# Substitutions in an antibody Fv against peptidylprolyl isomerase

Target, peptidylprolyl isomerase: MGVTKKTLSPGSGAQPKPGDTVTIEYTGYLKDPSKPDGKGQKFDSSVGRGDFVVKIGVGQVIKGWDEGVTQMKVGEKATLDISSDYAYGSKGFTGHIPPNADLIFDVQLKNVK

Starting Fv: VH: QVQLQESGPGLVKPSETLSLTCTVSGFSMDGLNIHWVRQAPGKGLEWLGVISVEEETAYNTPFTSRLTISVDTSKNQFSLKLSSVTAADTAVYYCARMTMPFFDHWGQGTLVTVSS VL: EIVLTQSPDFQSVTPKEKVTITCRASQSVGMDLHWYQQKPDQSPKLLIKHATNLESGIPSRFSGSGSGTDFTLTINSLEAEDAATYYCQQADGDPITFGQGTKLEIK

Folding the sequences together gives this model.
């Protein structure tokens, strides 16, 4: 329940604090336990579009990111396994995320300001 | 680098079907969602609907009976059909890409006039 | 449906002045409030995402603030090129909605 971070490649830089601006490369999948690594349908990615820049820990992103990304260090690549109540909940996001969807994100924390 | 370009006829007669195409270049189709937004002359922006390359759709409620959004991944094209048009459907039609929850890229828009 | 109400609808402004535009949501949208600039005969351009985050390439004179229901876009020294219509947008609730727009003109 919530968010589980699995480190794929360690980082060595700064760890973000709430209110910091982070720069992230990500790919998001609907969780599907029948698929390798639980990665079902891809619903979004920053790859090829430029990195995602946001304030972390302040409710600008889903709760799973606020809690998961603040555990990372700059340079780290990780998978975030996020339950629906830490994502888009029973509402989902129409046309993108169905109701009650658990999510998997591959993330790389590139910078903290 | 990322480009969205709308095309279609500029004039459509009342009661006929409006058909538009959005051609996509400069990014992967995998995981792509395209939204359609329109703007009547001198008015604000109105969201119409969305489709993914997996053909999952959602439509704004007033349009559910008249609107079809589709995709042809082999041509990197998304399409909009709006049936039974009236003068109220005269607008500039945009296709746009969303990074949830904001639109980070818009096509140039194409004006469609509904007139007899 | 979440209604976004902007104020003012129109404002005539002098270069170098500070300009403030507001957007009020009919129910809380958290930080899901984004601002666009649209110049005549152009498509909208993203300025501010998540209420406060300046989009890359946007001049630092633009800033955003607020959360929940009350949001503000500020231009902290208006340039002539900032004459445009400004829209707020949310996608916290279905359907996605935009404010009615605020048109800025240079005196």

The site spans target strands and loops. The heavy chain meets target Q41, K42, F43, R49 and F52, while light-chain CDR-L1 and CDR-L2 gather around target Q60. Both chains contact the target loop running from K91 to I97. Numbering is sequential along each chain and follows no antibody scheme.

All structures and binding effects here are a prediction model's presumably reasonable guesses, and none is measured. Each mutant is compared with the working design, the best so far.

## Heavy-chain N33D

Heavy-chain N33D is strongly disfavored by the calculation. In CDR-H1, N33 hydrogen-bonds to target H96 and rests against it. Aspartate keeps the shape but adds a charge and removes a hydrogen-bond donor. Either could matter, but the mutant has no reliable modelled complex to show which.

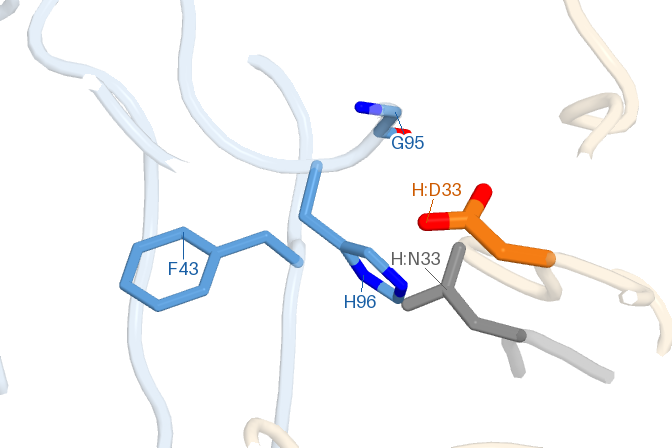
Heavy-chain N33D near target F43, G95 and H96, with the old side chain gray, the new one orange and the target's residues blue. Dashes in these pictures mark polar contacts in a single prediction; a bond that most other predictions lack is treated as absent in the text.

## Heavy-chain M100F and light-chain T52D

With heavy-chain M100F and light-chain T52D, predicted affinity decreases sharply. M100 in CDR-H3 nestles among target F43, F93, H96 and I97, and T52 in CDR-L2 hydrogen-bonds to target Q60. The mutant cannot be placed with confidence, so neither substitution can be singled out.

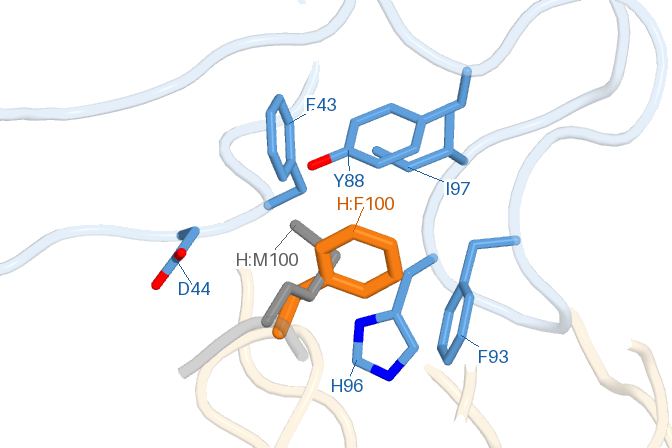
Heavy-chain M100F among target F43, Y88, F93, H96 and I97.

## Heavy-chain N33H

Heavy-chain N33H is predicted to be beneficial. Histidine gives up the hydrogen bond to target H96 but stays against it, adds packing with target F43, and hydrogen-bonds to the target backbone at F43 and G95. The larger polar ring appears to bridge two parts of the site. Nearby, target T94 gains heavy-chain W47 as a neighbor, while losing heavy-chain A58 and its hydrogen bond with light-chain D94. This mutant becomes the working design.

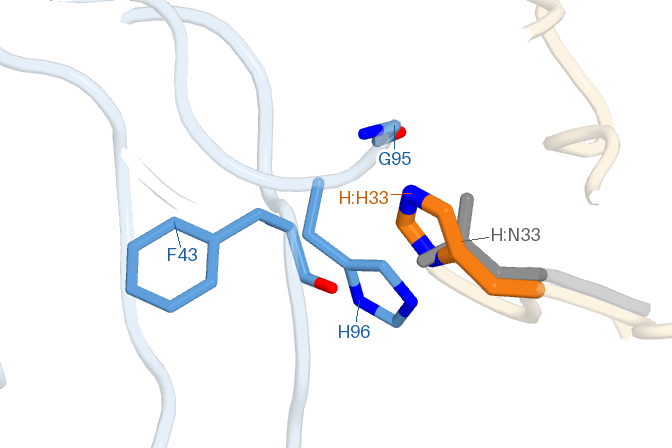
Heavy-chain N33H beside target F43, G95 and H96.

## Heavy-chain R97L and light-chain T52D

The calculation favors heavy-chain R97L paired with light-chain T52D. R97 in CDR-H3 presses a positive charge against target R49, whereas the neutral leucine only grazes it. Light-chain D52 keeps the hydrogen bond to target Q60 and adds a salt bridge to target K55. Both plausibly improve the charge match, although their shares cannot be separated. Both are carried forward.

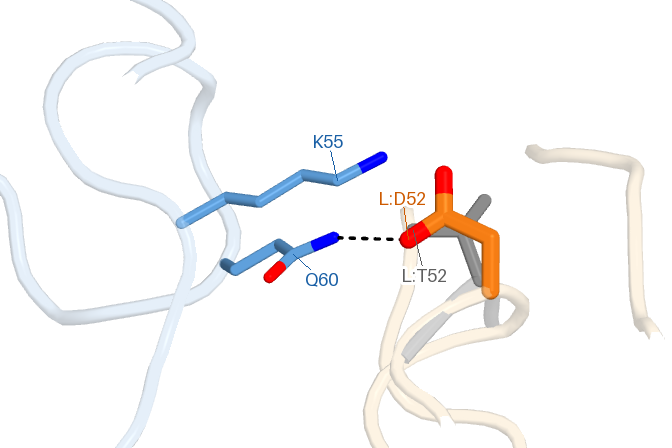
Light-chain T52D beside target K55 and Q60.

## Heavy-chain L97R and M100F, light-chain D94E

Combining heavy-chain L97R and M100F with light-chain D94E is far inferior by the score. Arginine again sits beside target R49, and F100 touches target Y88, F93 and H96 but loses F43 and I97. Heavy-chain F27 leaves target G48 and R49, and heavy-chain E54 loses its hydrogen bond to target Q41. New hydrogen bonds from E94 in CDR-L3 to target T94 evidently do not compensate.

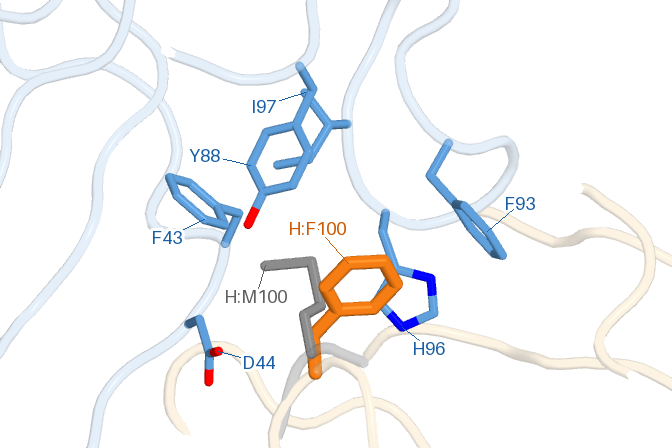
Heavy-chain M100F with target F43, Y88, F93, H96 and I97.

## Heavy-chain M100F and P101M, light-chain N53L

Heavy-chain M100F and P101M with light-chain N53L are predicted to be highly deleterious. F100 moves to target Y26, F52 and W65, while M101 keeps proline's contact with target F93 and adds Y88. In CDR-L2, L53 trades a hydrogen bond to target Q60 for packing along target V53, V54 and K55. The rearranged CDR-H3 contacts are a possible cause.

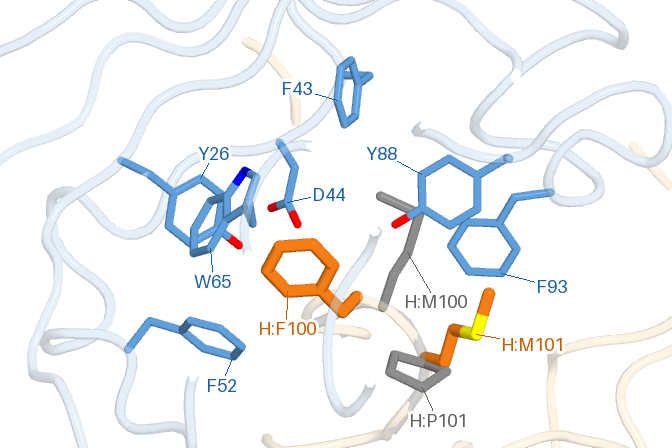
Heavy-chain M100F and P101M among target Y26, F52, W65, Y88 and F93.

## Heavy-chain M100F and light-chain N53L

Heavy-chain M100F with light-chain N53L is strongly disfavored by the calculation. F100 reaches only target Y88 and F93, and heavy-chain P101 loses its contact with F93. Light-chain L53 lies against target V54 instead of bonding to Q60. A large penalty therefore arises even without P101M.

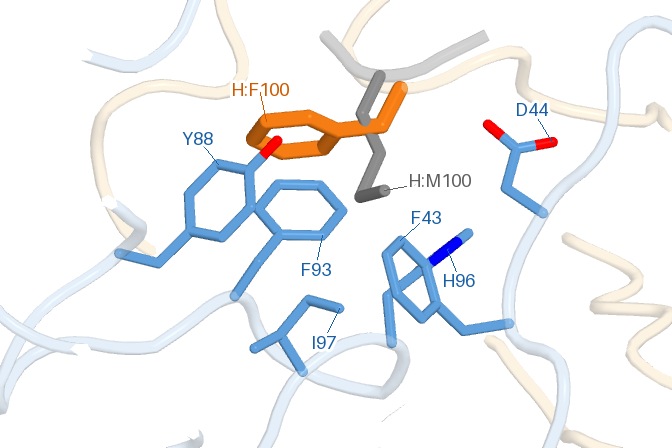
Heavy-chain M100F near target F43, Y88, F93 and I97.

## Heavy-chain F27Q and light-chain N53W

Predicted affinity decreases greatly with heavy-chain F27Q and light-chain N53W. Q27 in CDR-H1 retains target R49 but loses G48. Tryptophan covers target V54, K55 and Q60 without asparagine's hydrogen bond. Its bulk may disturb its neighbors, since light-chain D52 loses the K55 salt bridge and light-chain H50 loses a backbone hydrogen bond to Q60.

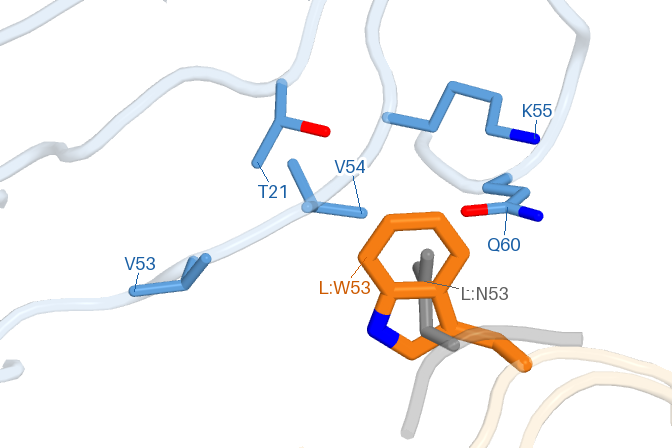
Light-chain N53W beside target V53, V54, K55 and Q60.

## Light-chain N53H

Light-chain N53H is inferior by the score. Histidine hydrogen-bonds to the backbone of target V53 and contacts target V53 and V54, but gives up the bond to Q60. That exchange seems a poor one for a polar ring here.

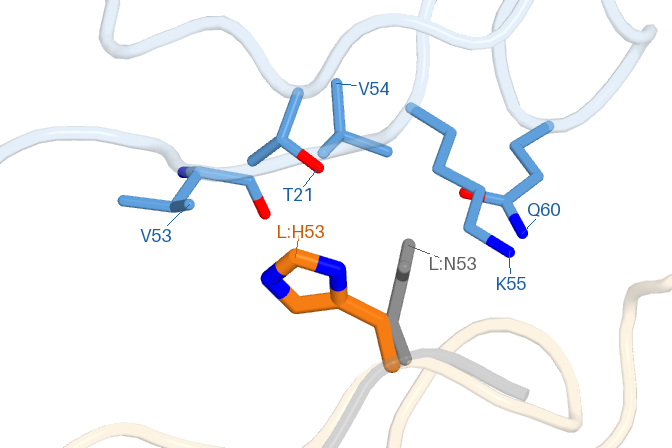
Light-chain N53H beside target V53, V54 and Q60.

## Heavy-chain M100F

On its own, heavy-chain M100F is predicted to be strongly deleterious. The ring contacts target Y88 and F93 but loses F43, H96 and I97, and heavy-chain P101 again parts from F93. Flexible methionine probably follows this aromatic surface in a way a rigid ring cannot. This substitution could account for the poor showing of every earlier mutant containing it.

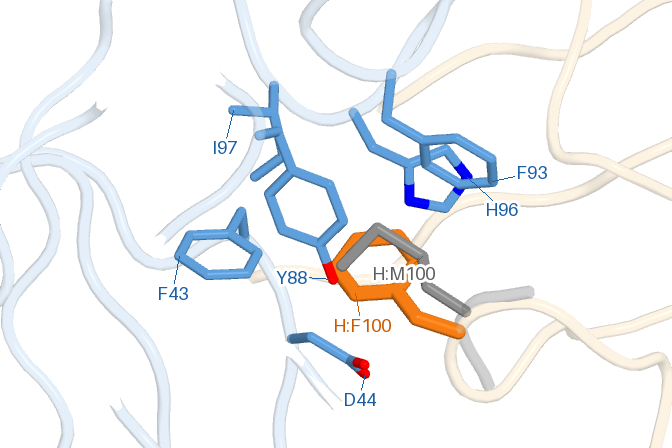
Heavy-chain M100F amid target F43, Y88, F93, H96 and I97.

## Light-chain M31L, N53L and D94E

Predicted affinity increases with light-chain M31L, N53L and D94E. L31 in CDR-L1 keeps target Q60 and adds G59. L53 exchanges the Q60 hydrogen bond for packing against target V54 and K55, while E94 touches target T94 as aspartate does. Heavy-chain V50 also gains T94, and heavy-chain F102 loses target F52. Better nonpolar packing may explain the gain, though no substitution is isolated. All three join the working design.

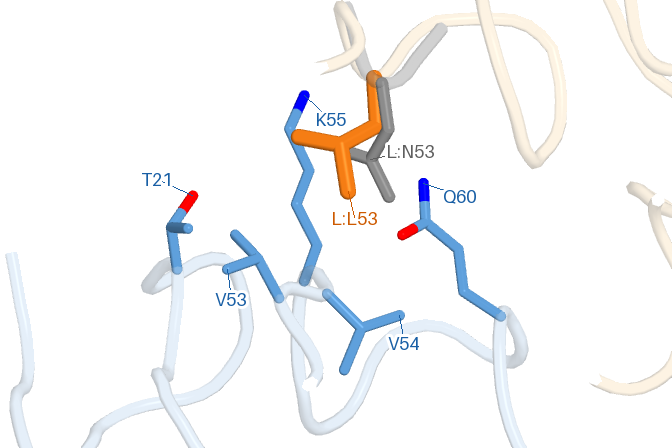
Light-chain N53L beside target V54, K55 and Q60.

## Heavy-chain F27D and H33Y, light-chain H50L

The calculation disfavors heavy-chain F27D and H33Y combined with light-chain H50L. D27 only brushes target V47 and R49, giving up phenylalanine's packing with G48 and R49. Y33 hydrogen-bonds to target Q41 and the H96 backbone in place of the G95 backbone. Light-chain L50 still contacts target Q60 but lacks histidine's bond to its backbone. Any of these losses could contribute.

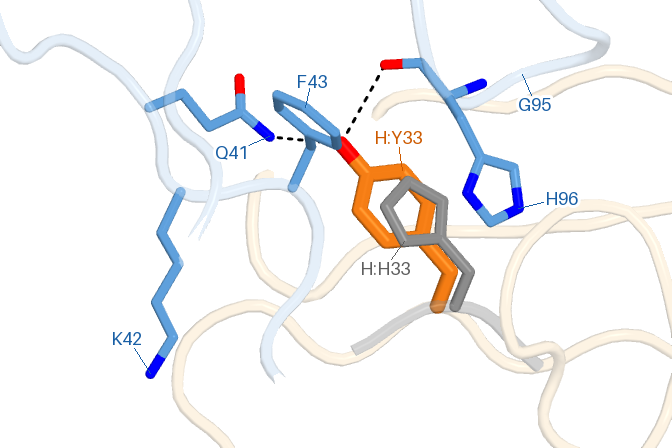
Heavy-chain H33Y near target Q41, F43, G95 and H96.

## Light-chain L53V

Light-chain L53V is inferior by the score. The shorter, branched side chain keeps target V54 and K55 and adds target V53, while heavy-chain F102 regains target F52. These contacts do not explain the decline.

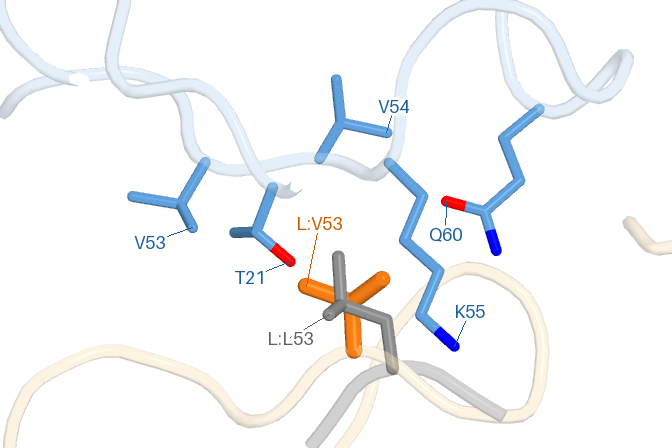
Light-chain L53V beside target V53, V54 and K55.

## Heavy-chain E54Q

Heavy-chain E54Q is predicted to be neutral. At this CDR-H2 position, both side chains touch and hydrogen-bond to target Q41, suggesting that the charge is dispensable against this uncharged partner. The working design keeps E54.

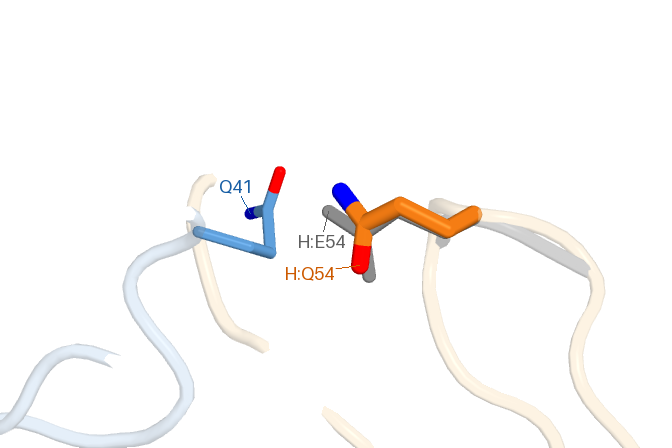
Heavy-chain E54Q beside target Q41.

## Heavy-chain D30Q and H33M

With heavy-chain D30Q and H33M, predicted affinity decreases steeply. Q30 preserves the packing against target K42. M33 retains only target H96, losing F43 and the hydrogen bond to the G95 backbone. The contacts point toward H33M, although an effect of removing the charge near K42 cannot be excluded.

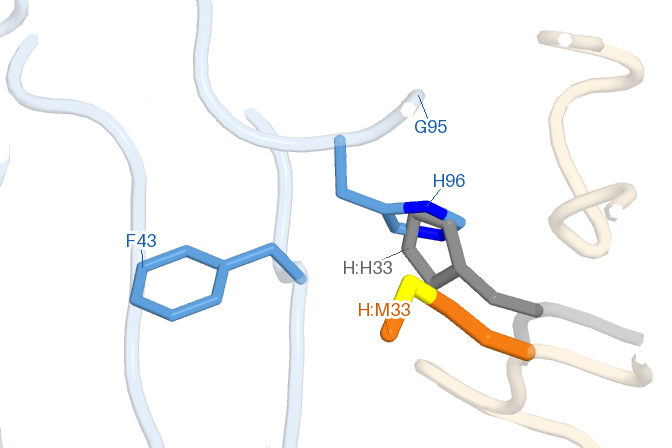
Heavy-chain H33M near target F43, G95 and H96.

## Light-chain D52L

Light-chain D52L is heavily disfavored by the calculation. Leucine can form neither the salt bridge to target K55 nor the hydrogen bond to target Q60, which it scarcely reaches. These polar links appear to be an important anchor.

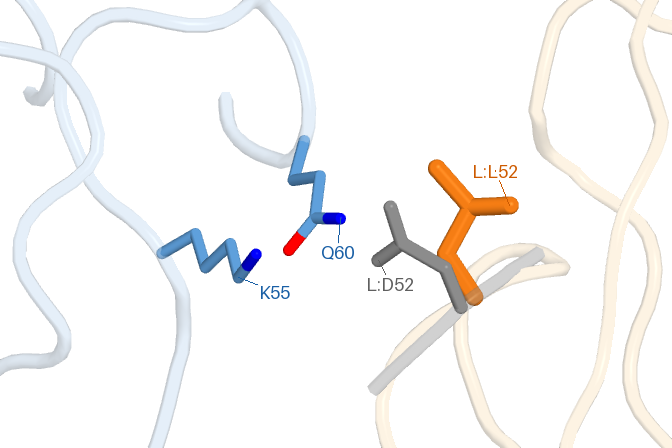
Light-chain D52L beside target K55 and Q60.

## Heavy-chain H35T and D104V

Heavy-chain H35T and D104V together are predicted to be severely deleterious. H35 in CDR-H1 hydrogen-bonds to target H96, and D104 in CDR-H3 forms a salt bridge with target R49, but neither replacement holds a stable contact. Heavy-chain M98 also loses H96, and heavy-chain T99 its hydrogen bond to R49, so the original pair may help position CDR-H3.

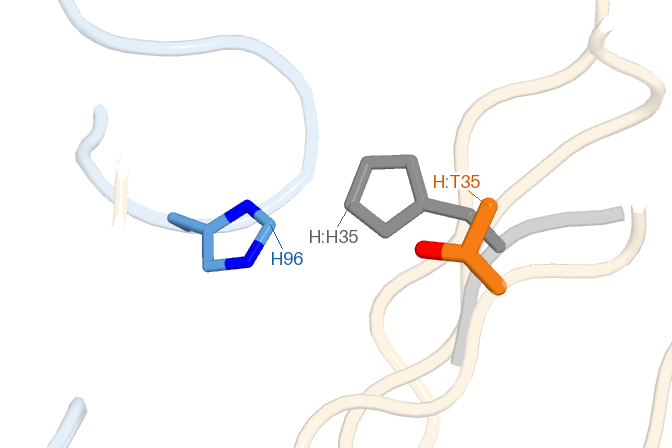
Heavy-chain H35T near target H96.

## The resulting design

The best design overall carries heavy-chain N33H and R97L with light-chain M31L, T52D, N53L and D94E. It is far superior to the starting Fv by the score, and its interface is predicted with confidence.

Final Fv: VH: QVQLQESGPGLVKPSETLSLTCTVSGFSMDGLHIHWVRQAPGKGLEWLGVISVEEETAYNTPFTSRLTISVDTSKNQFSLKLSSVTAADTAVYYCALMTMPFFDHWGQGTLVTVSS VL: EIVLTQSPDFQSVTPKEKVTITCRASQSVGLDLHWYQQKPDQSPKLLIKHADLLESGIPSRFSGSGSGTDFTLTINSLEAEDAATYYCQQADGEPITFGQGTKLEIK

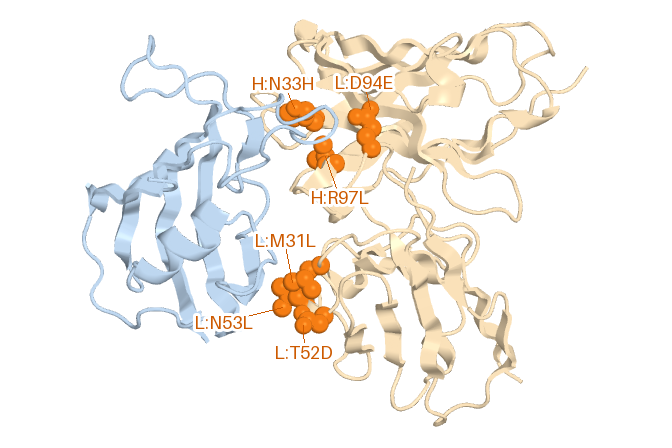
The final complex, with the target pale blue, the binder pale orange and side chains that differ from the start as orange spheres.

## What this target wants

Around target F43, F93 and H96, the predictions favor a flexible methionine at heavy-chain 100 and a histidine at heavy-chain 33 that both packs and bonds to the target backbone. At target K55 and Q60, they favor aspartate at light-chain 52. Beside it, light-chain 53 does better with leucine than valine, although leucine's advantage over asparagine is seen only alongside light-chain L31 and E94.

Combined substitutions suggest, less firmly, keeping heavy-chain H35 against target H96 and surrounding target R49 with heavy-chain F27, a neutral L97 and an acidic D104. Heavy-chain 54 accepts glutamate or glutamine.

The predictions argue against phenylalanine at heavy-chain 100, aspartate at heavy-chain 33, leucine at light-chain 52 and histidine at light-chain 53. Tryptophan at light-chain 53 and a positive charge beside target R49 are probably also best avoided.